# Fitting a helical minibinder to a bacterial DUF1801 protein

A histidine on a loop of the target, with a tyrosine on one side of it and a cysteine on the other, is the landmark of this binding site. Around it lie a strand surface rich in methionine and tyrosine, short helical segments and a glycine-rich loop. The target is a bacterial DUF1801 domain-containing protein, and the binder is a helical miniprotein of 84 residues.

Target sequence: MQSKAASVDVYLKSLPADRRAAVQAVREVILANLDSDYAEGMQYGMIGYYVPLARYPEGYHCTPKMPLPFAAVASQKNYFSIYLMGLYCGGADGDGGAGGADGETADARWFREAWTRTGKKLDMGKACVRFKKLEDVPLEVVGEAIRRLPAKEYIARYEAGLASLGKVRSTARDVKSPKAKAAALEKAAAPPKKSAKR

Starting binder: GLEELIEELRRRYEDEDDAGVLVMAIGFFAYLLGLSTKYMMKVQRKIEEYLHSGKRDREARKALIDAVERIIEEAEEDARRRRQ

This is the structural model for those sequences.
Amino acid sequence: MQSKAASVDVYLKSLPADRRAAVQAVREVILANLDSDYAEGMQYGMIGYYVPLARYPEGYHCTPKMPLPFAAVASQKNYFSIYLMGLYCGGADGDGGAGGADGETADARWFREAWTRTGKKLDMGKACVRFKKLEDVPLEVVGEAIRRLPAKEYIARYEAGLASLGKVRSTARDVKSPKAKAAALEKAAAPPKKSAKR
Amino acid sequence: GLEELIEELRRRYEDEDDAGVLVMAIGFFAYLLGLSTKYMMKVQRKIEEYLHSGKRDREARKALIDAVERIIEEAEEDARRRRQ
């Protein structure tokens, strides 16, 4: 059952002692490195780290009433989860929004390489790390992932990713489309093809 | 692409007993796929229906993932038609 705890402290007290210790260790590393413009609180049954709605009222694009998630940690049935959303928002290299379905952002590559350098195995899908034992987690790498992305920068990258669709698909074929020719013939003016919102 | 992301959702999250984890994952995968506002709103509605239903069993999680897959397929079909 998903936790209904109203506060992080209540959530932690609800866990068996060994699981509580592991979650608390990750939590402490996150808090020690977390930009002050983020907040901590329960979010969907996890300990969430997010941009408060007072600061970013748009919220999460698929659930706008939810503050924009940045990170999370939770005890699951058979493992623990650490979410690191910032690793996948917009490439620092300006690689054309290559953080799409198949791309690896510069930050995600850094994280994978930094983790691997410690000699510990990484079990990670898109933005979600899973572990079974705290000793398998290089906490210093997790902390650096948190520290690297202050809230203002995270918001900017998040919004750039939302806007990148038009830029990636803006090609010469769009200029030559029958719709563009028909519009020009009717109105005698070519409209702007596309302007992605920043 | 689509098949890879849907397979990851099923593989990592269909057996996941935590609704919040599933919802966050779906939202993020929709972001990675670059869905337009139209299709993001459709995904949002399915997430809201799931959360409002109160159902959290494996059948309900599978139904949500299936619905998201259909929305993404519609978006890809729509994008293909626009390129012609």

Every structure and outcome described here is computed, and none has been measured.

In the starting model, the binder's helix 2 runs through the middle of the site. Its M24 lies among the target's Y44, M46, P69, Y83 and M85, while its F28 and Y31 reach toward the target's Y88 and Y158, respectively. Helix 1 passes the target's K126 and R130, and helix 3 meets the landmark histidine, H61. Each step alters the best design so far, and its substitutions are carried forward only if the variant comes out ahead.

## Along helix 2

Step 1 makes F29L, and the variant is predicted to bind more weakly than the starting design. The binder's F29, in helix 2, rests against the target's K126. With leucine there, the complex cannot be modelled reliably, so the new contacts are unknown. A flat aromatic ring may suit the long hydrocarbon stem of a lysine better than a smaller, branched side chain does.

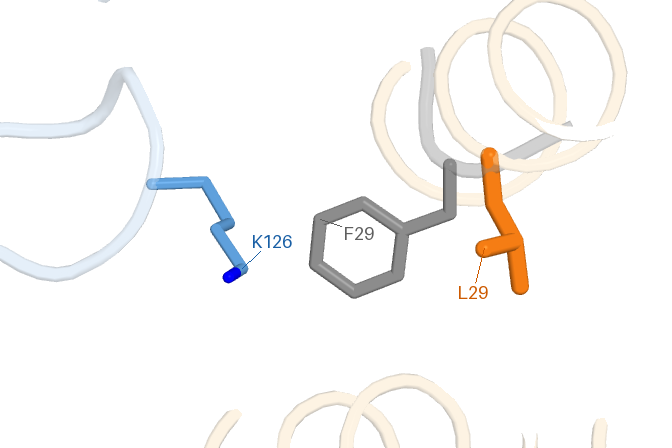
F29L beside the target's K126, with the old side chain in gray, the new one in orange and target residues in blue. In every panel, a dashed line is a polar contact in that particular model; the discussion ignores those that don't recur across predictions.

E16Q, in step 2, also scores below the starting design. At the beginning of helix 2, the binder's E16 touches the target's Q76 and hydrogen bonds to its Y79. Glutamine has nearly the same shape but no charge, and the variant has no dependable placement on the target. A carboxylate may be the better acceptor for the tyrosine hydroxyl in this arrangement.

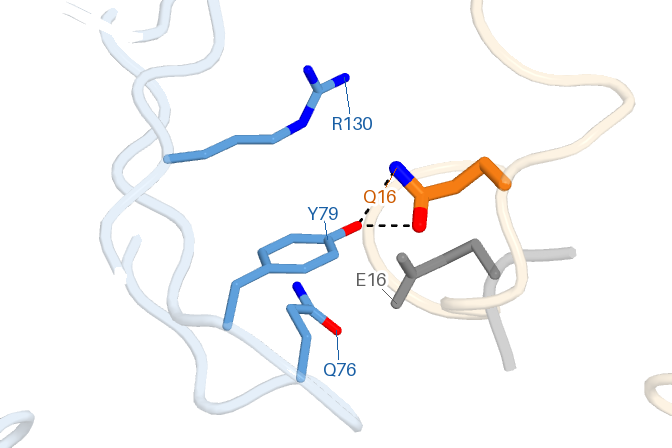
E16Q with the target's Q76, Y79 and R130.

Step 3 combines G20F + R83Y, and predicted binding is much worse. The binder's G20, in helix 2, only grazes the target's Q2, Y44 and M46, while the binder's R83, in helix 4, has no lasting contact. The variant's position is uncertain. A phenyl ring could crowd a close approach that glycine allows, although the two substitutions cannot be judged separately.

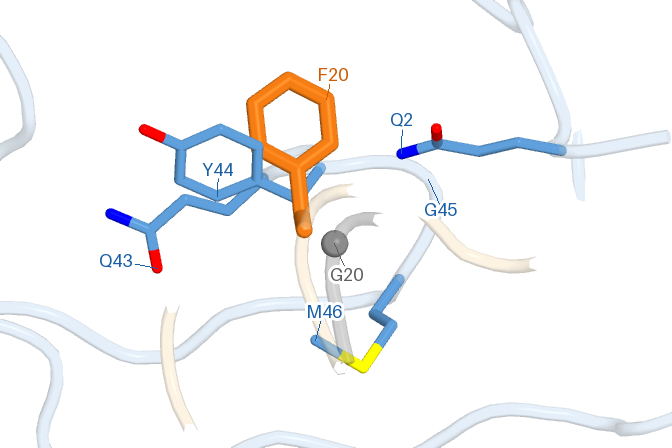
G20F near the target's Q2, Y44 and M46, with the variant laid onto the earlier design's pose.

With A19V in step 4, the binder is predicted to bind more weakly. Its A19, in helix 2, makes only a glancing contact with the target's Q2, and the valine variant yields no trustworthy complex. So small a contact explains little. Valine branches close to the backbone and is less comfortable in a helix than alanine, which may contribute.

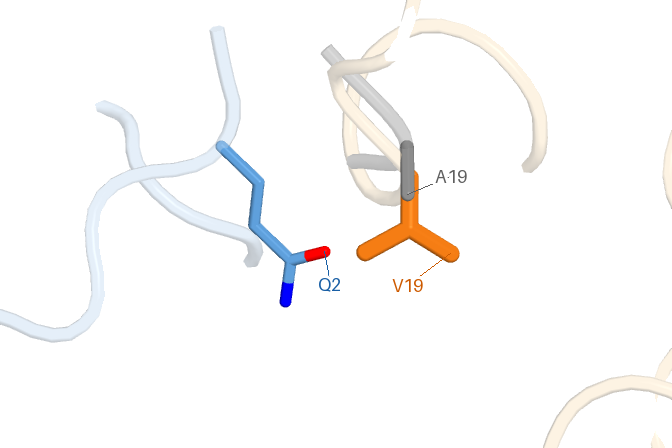
A19V next to the target's Q2.

Step 5, A30M, scores below the best design so far. The binder's A30 sits farther along helix 2, just within reach of the target's C62. Methionine offers more hydrophobic surface, but the model no longer settles on a clear binding arrangement. One reading is that a light contact here does not mean there is room for a long side chain.

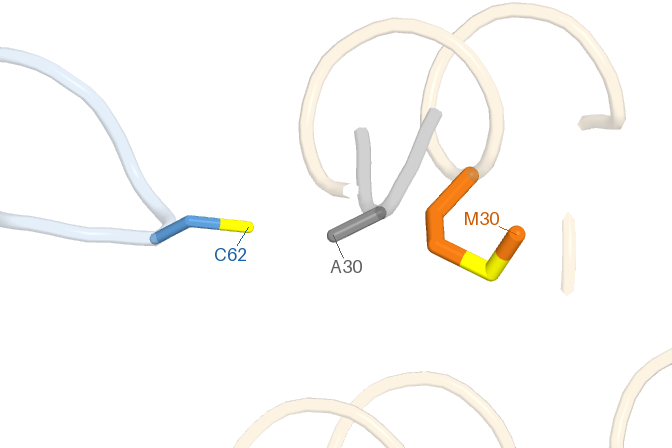
A30M next to the target's C62.

## The loops and margins of the site

In step 6, E4G + E8L is predicted to bind far more weakly. Both positions belong to the binder's helix 1. E4 lies near the like charge of the target's D102, while E8 lies against the target's G125 and K126 and hydrogen bonds to the K126 backbone. No reliable complex emerges for the variant. Any relief from repulsion may be outweighed by leucine's inability to make that side-chain bond, or by glycine loosening the helix.

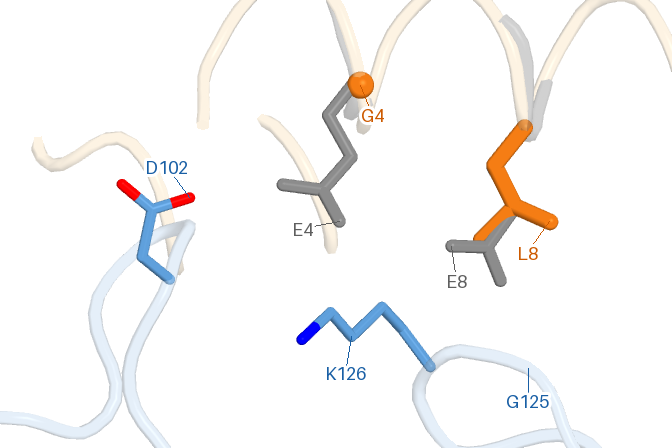
E4G + E8L near the target's D102, G125 and K126, with the variant laid onto the earlier design's pose.

L32A follows in step 7 and is predicted to bind worse. Near the end of helix 2, the binder's L32 nestles against the target's G100 and K126, and its backbone hydrogen bonds to that of the target's A101. The alanine variant cannot be placed with confidence. Alanine could still make the backbone bond, so the likelier loss is the nonpolar bulk that leucine sets between these loops.

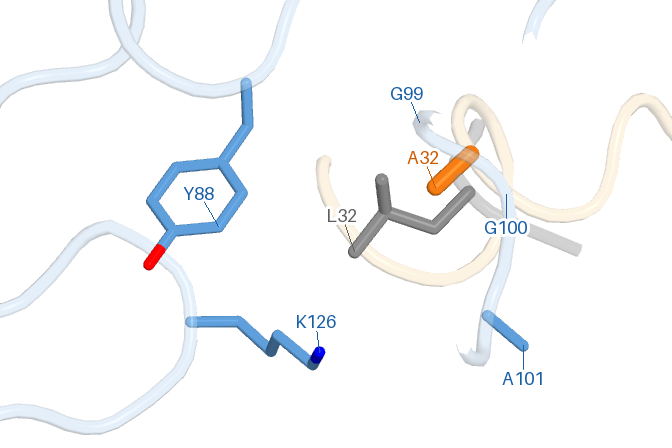
L32A among the target's Y88, G100, A101 and K126, with the variant laid onto the earlier design's pose.

Step 8 introduces D17Y, which scores below the starting design. The binder's D17, early in helix 2, hydrogen bonds to the backbone of the target's M1, and the tyrosine variant leaves the binding geometry unresolved. Aspartate may suit this spot because it is short and acidic, and a negative charge often stabilizes the first turn of a helix.

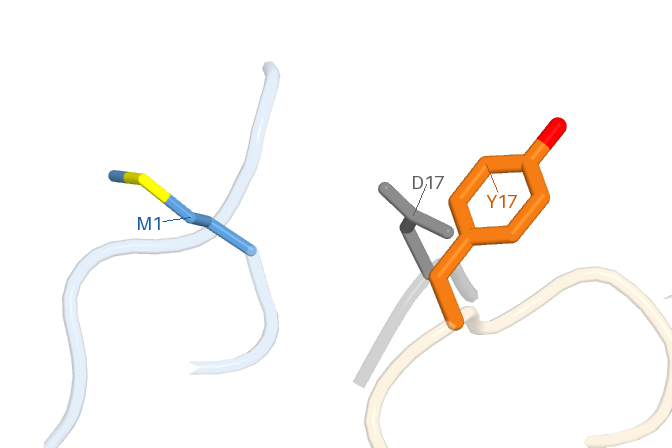
D17Y beside the target's M1.

Predicted binding is also weaker in step 9, with Y31H + S36M. The binder's Y31, in helix 2, occupies a pocket formed by the target's H61, C89, Y158, G161 and L162. The binder's S36, in the following loop, merely brushes the target's L165. The variant has no convincing bound structure. The smaller, more polar histidine may match the pocket less well, but the methionine could also be responsible.

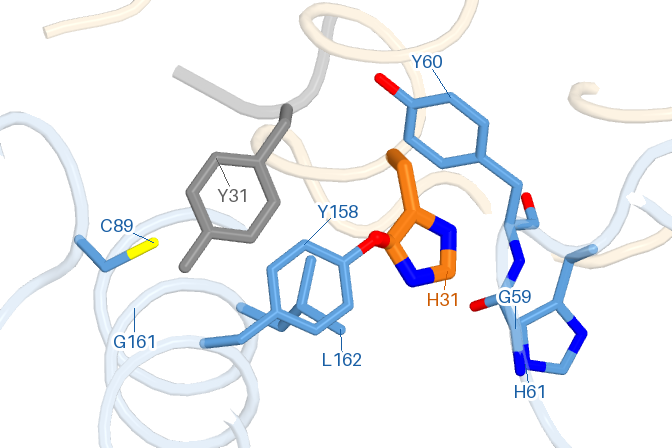
Y31H with the target's H61, C89, Y158, G161 and L162.

Step 10 pairs G27M + F29L and is predicted to bind worse. In helix 2, the binder's G27 comes close enough to the target's H61 to hydrogen bond through its backbone, and F29 covers the target's K126. Again the variant's contacts cannot be trusted. Methionine might obstruct the approach to H61, but F29L is already unfavorable alone, so G27M cannot be singled out. The starting design remains the best design so far.

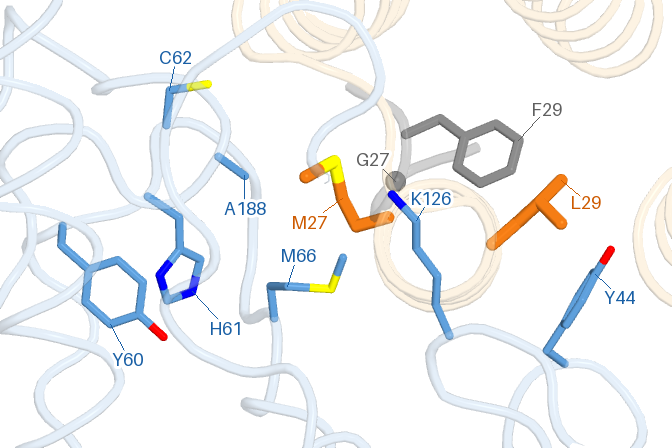
G27M + F29L with the target's Y60, H61, C62 and K126.

## The strand surface and the pockets beside it

Step 11 makes Y13E + V21I, and the variant is predicted to bind much more tightly. The binder's Y13, in helix 1, hydrogen bonds to the target's Y83, whereas the replacing glutamate has no persistent contact. In helix 2, I21 retains valine's contacts with the target's M46 and Y83, reaches its Q76 as well, and gains a backbone-to-backbone hydrogen bond with its Y44.

The whole binder shifts. Its R12 leaves the target's G125 and a salt bridge with D123, and takes over the hydrogen bond to Y83. The binder's E8 trades its bond to the target's K126 backbone for a salt bridge with R130, although the binder's R11 also approaches that positive charge. Isoleucine may fill the strand surface better, and removing the tyrosine may let helix 1 resettle. Neither substitution is tested alone, so the credit belongs to the pair, and both are carried forward.

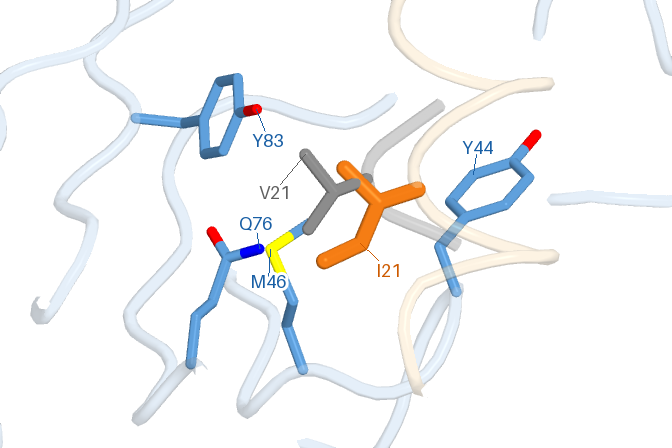
V21I against the target's Y44, M46, Q76 and Y83.

In step 12, E13Y + F28I scores far below this new best design. The binder's E13 has no regular partner, but its F28, in helix 2, sits among the target's M85, Y88, C89 and A127, with a backbone hydrogen bond to the target's Y60. The variant finds no dependable position. Isoleucine probably fills this hydrophobic hollow less well than a flat ring, though restoring the tyrosine could also undo the shift in helix 1.

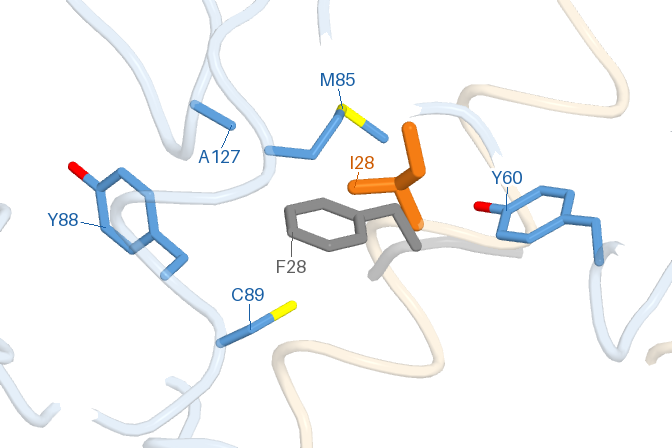
F28I among the target's Y60, M85, Y88, C89 and A127, with the variant laid onto the earlier design's pose.

Y31W alone, in step 13, is predicted to bind much more weakly. Like the tyrosine it replaces, the binder's W31 contacts the target's H61, C89, Y158, G161 and L162 and hydrogen bonds to the Y158 backbone. The visible loss is next door, where the binder's L32 parts from the target's K126. These contacts hardly explain so large a drop. Together with the histidine variant, the result suggests a pocket matched to the size and shape of tyrosine.

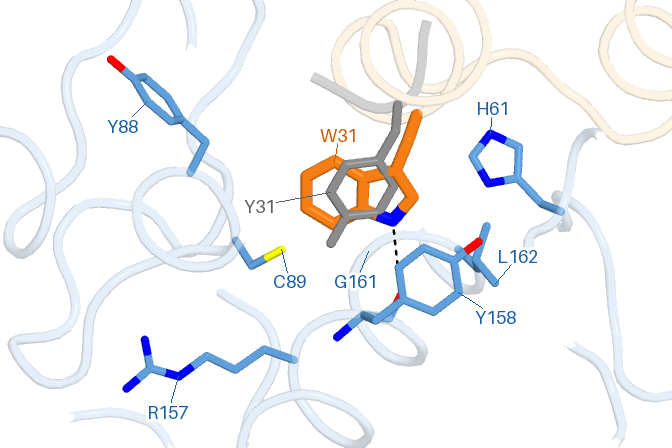
Y31W with the target's H61, C89, Y158, G161 and L162.

Step 14, D17S + A79Q, scores below the best design so far. In the shifted arrangement, the binder's D17 only skims the target's K77, and serine skims the target's Q2 instead. Binder position 79, in helix 4, has no sustained contact before or after. Elsewhere, the binder's R12 loses its hydrogen bond to the target's Y83. Both replacements of D17 remove a negative charge from the start of helix 2, a possible common cause, but A79Q may play a part here.

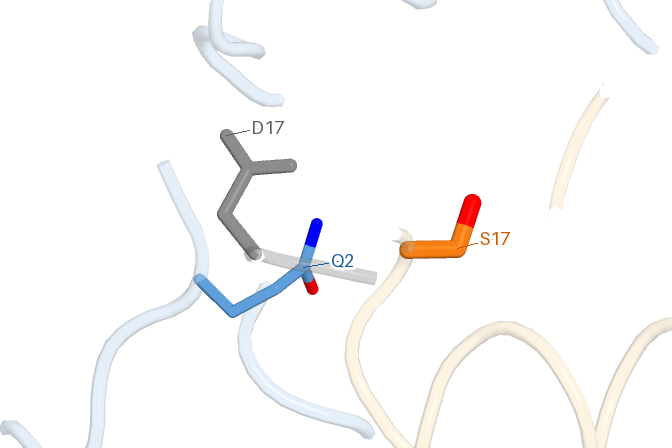
D17S near the target's Q2, with the old binder laid onto the new pose.

F28I + Y31W, in step 15, is predicted to bind far worse. The pair replaces both the ring that meets the target's M85 and Y88 and the ring that meets its H61 and Y158. Y31W alone is already costly but still gives a defined complex, whereas this variant does not. The difference suggests that the binder's F28 helps hold helix 2 in place.

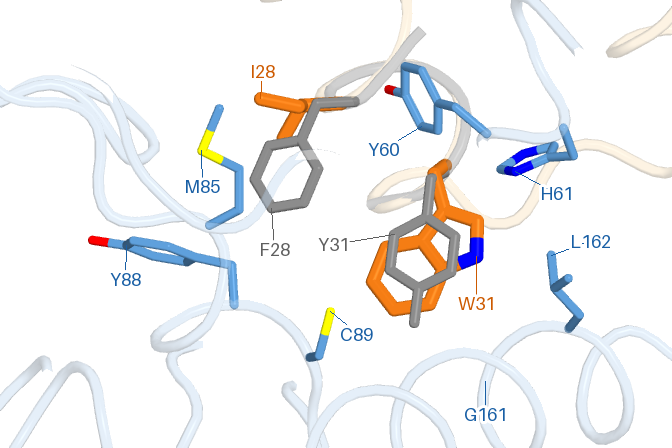
F28I + Y31W with the target's Y60, H61, M85, Y88 and L162.

## Helix 3 and the rim

Step 16 makes Q44R in the binder's helix 3, and the variant is predicted to bind more tightly. In the best design so far, this glutamine touches only the target's C62. Arginine keeps that contact and extends to the target's P64, which the glutamine reaches in the starting model but not after the shift. No salt bridge appears, so the gain plausibly comes from a longer side chain lying along the loop. Q44R is carried forward.

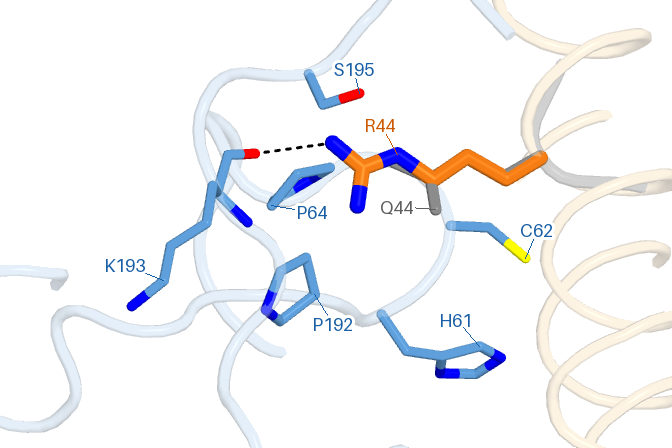
Q44R beside the target's H61, C62 and P64, with the old binder laid onto the new pose.

With R11E + L32E in step 17, predicted binding is far weaker. The binder's R11, in helix 1, lies against the target's R130 despite their like charges. The binder's L32 contacts the target's Y88 and K126 and keeps its backbone bond to A101. Glutamates might seem good partners for the arginine and lysine, yet the variant cannot be positioned reliably. As with L32A, losing leucine's nonpolar surface is a reasonable explanation, though R11E may share the cost.

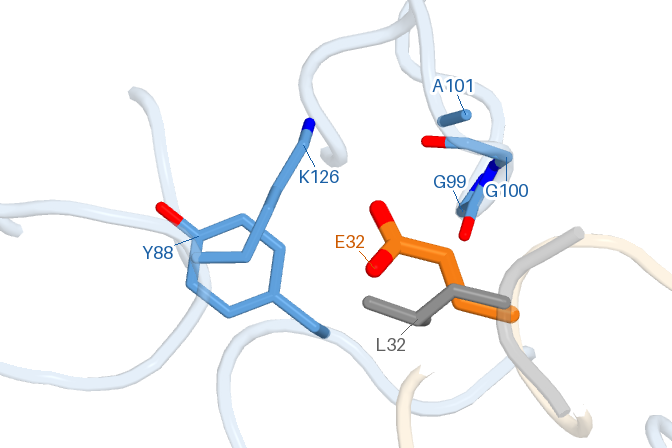
L32E among the target's Y88, G100, A101 and K126, with the variant laid onto the earlier design's pose.

S36T, in step 18, scores far below the best design so far. In the loop after helix 2, the binder's S36 lightly touches the target's L165 and G166, and threonine keeps only the touch on L165. The larger changes occur elsewhere. The binder's I21 loses the target's Q76 and the backbone bond to Y44, and its M40 loses L165. Meanwhile, the binder's R11 gains a salt bridge to the target's D123, and its D15 and D18 meet the target's Y79 and Q2, respectively. Local contacts do not explain the drop, but a side chain larger than serine may disturb the loop and reseat the binder.

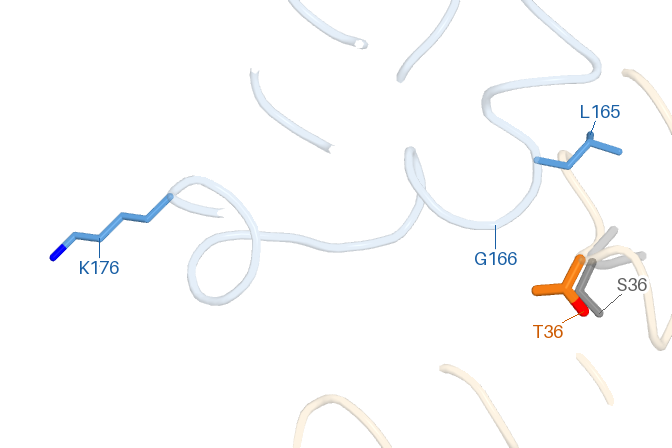
S36T near the target's L165 and G166.

## What the target asks of a binder

The best design overall carries Y13E + V21I + Q44R. It is predicted to bind much better than the starting design, and its interface is modelled with confidence.

Final binder: GLEELIEELRRREEDEDDAGILVMAIGFFAYLLGLSTKYMMKVRRKIEEYLHSGKRDREARKALIDAVERIIEEAEEDARRRRQ

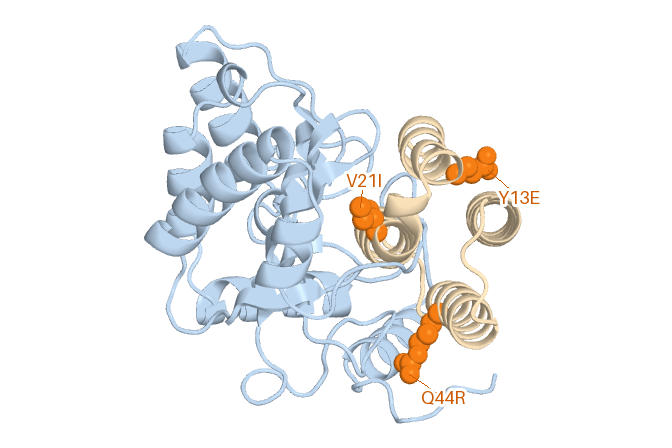
The final complex, with the target in pale blue, the binder in pale orange and the side chains that differ from the start as orange spheres.

The predictions favor a hydrophobic face on the binder's helix 2. I21 and M24 cover the target's strand surface around M46 and Y83, although M24 is never varied. Phenylalanine suits binder position 28, against the target's M85 and Y88, and tyrosine suits position 31, between the target's H61 and Y158. The binder's F29 and L32 supply an aromatic ring and a bulky aliphatic side chain beside the target's K126.

At the edges, the favored design has the binder's E8 paired with the target's R130, its R12 bonded to the target's Y83, and a long arginine at binder position 44 along the target's C62 and P64. Glutamate at binder position 13 is favored in company with I21. The models also prefer to keep the acidic E16 and D17 at the start of helix 2.

The predictions discourage resizing the rings at binder positions 28, 29 and 31, and shrinking or charging L32. They also discourage added bulk at the binder's A19, A30 and S36 and, on the weaker evidence of paired substitutions, at G20 and G27. On this target, small binder residues that make only light contact appear best left small.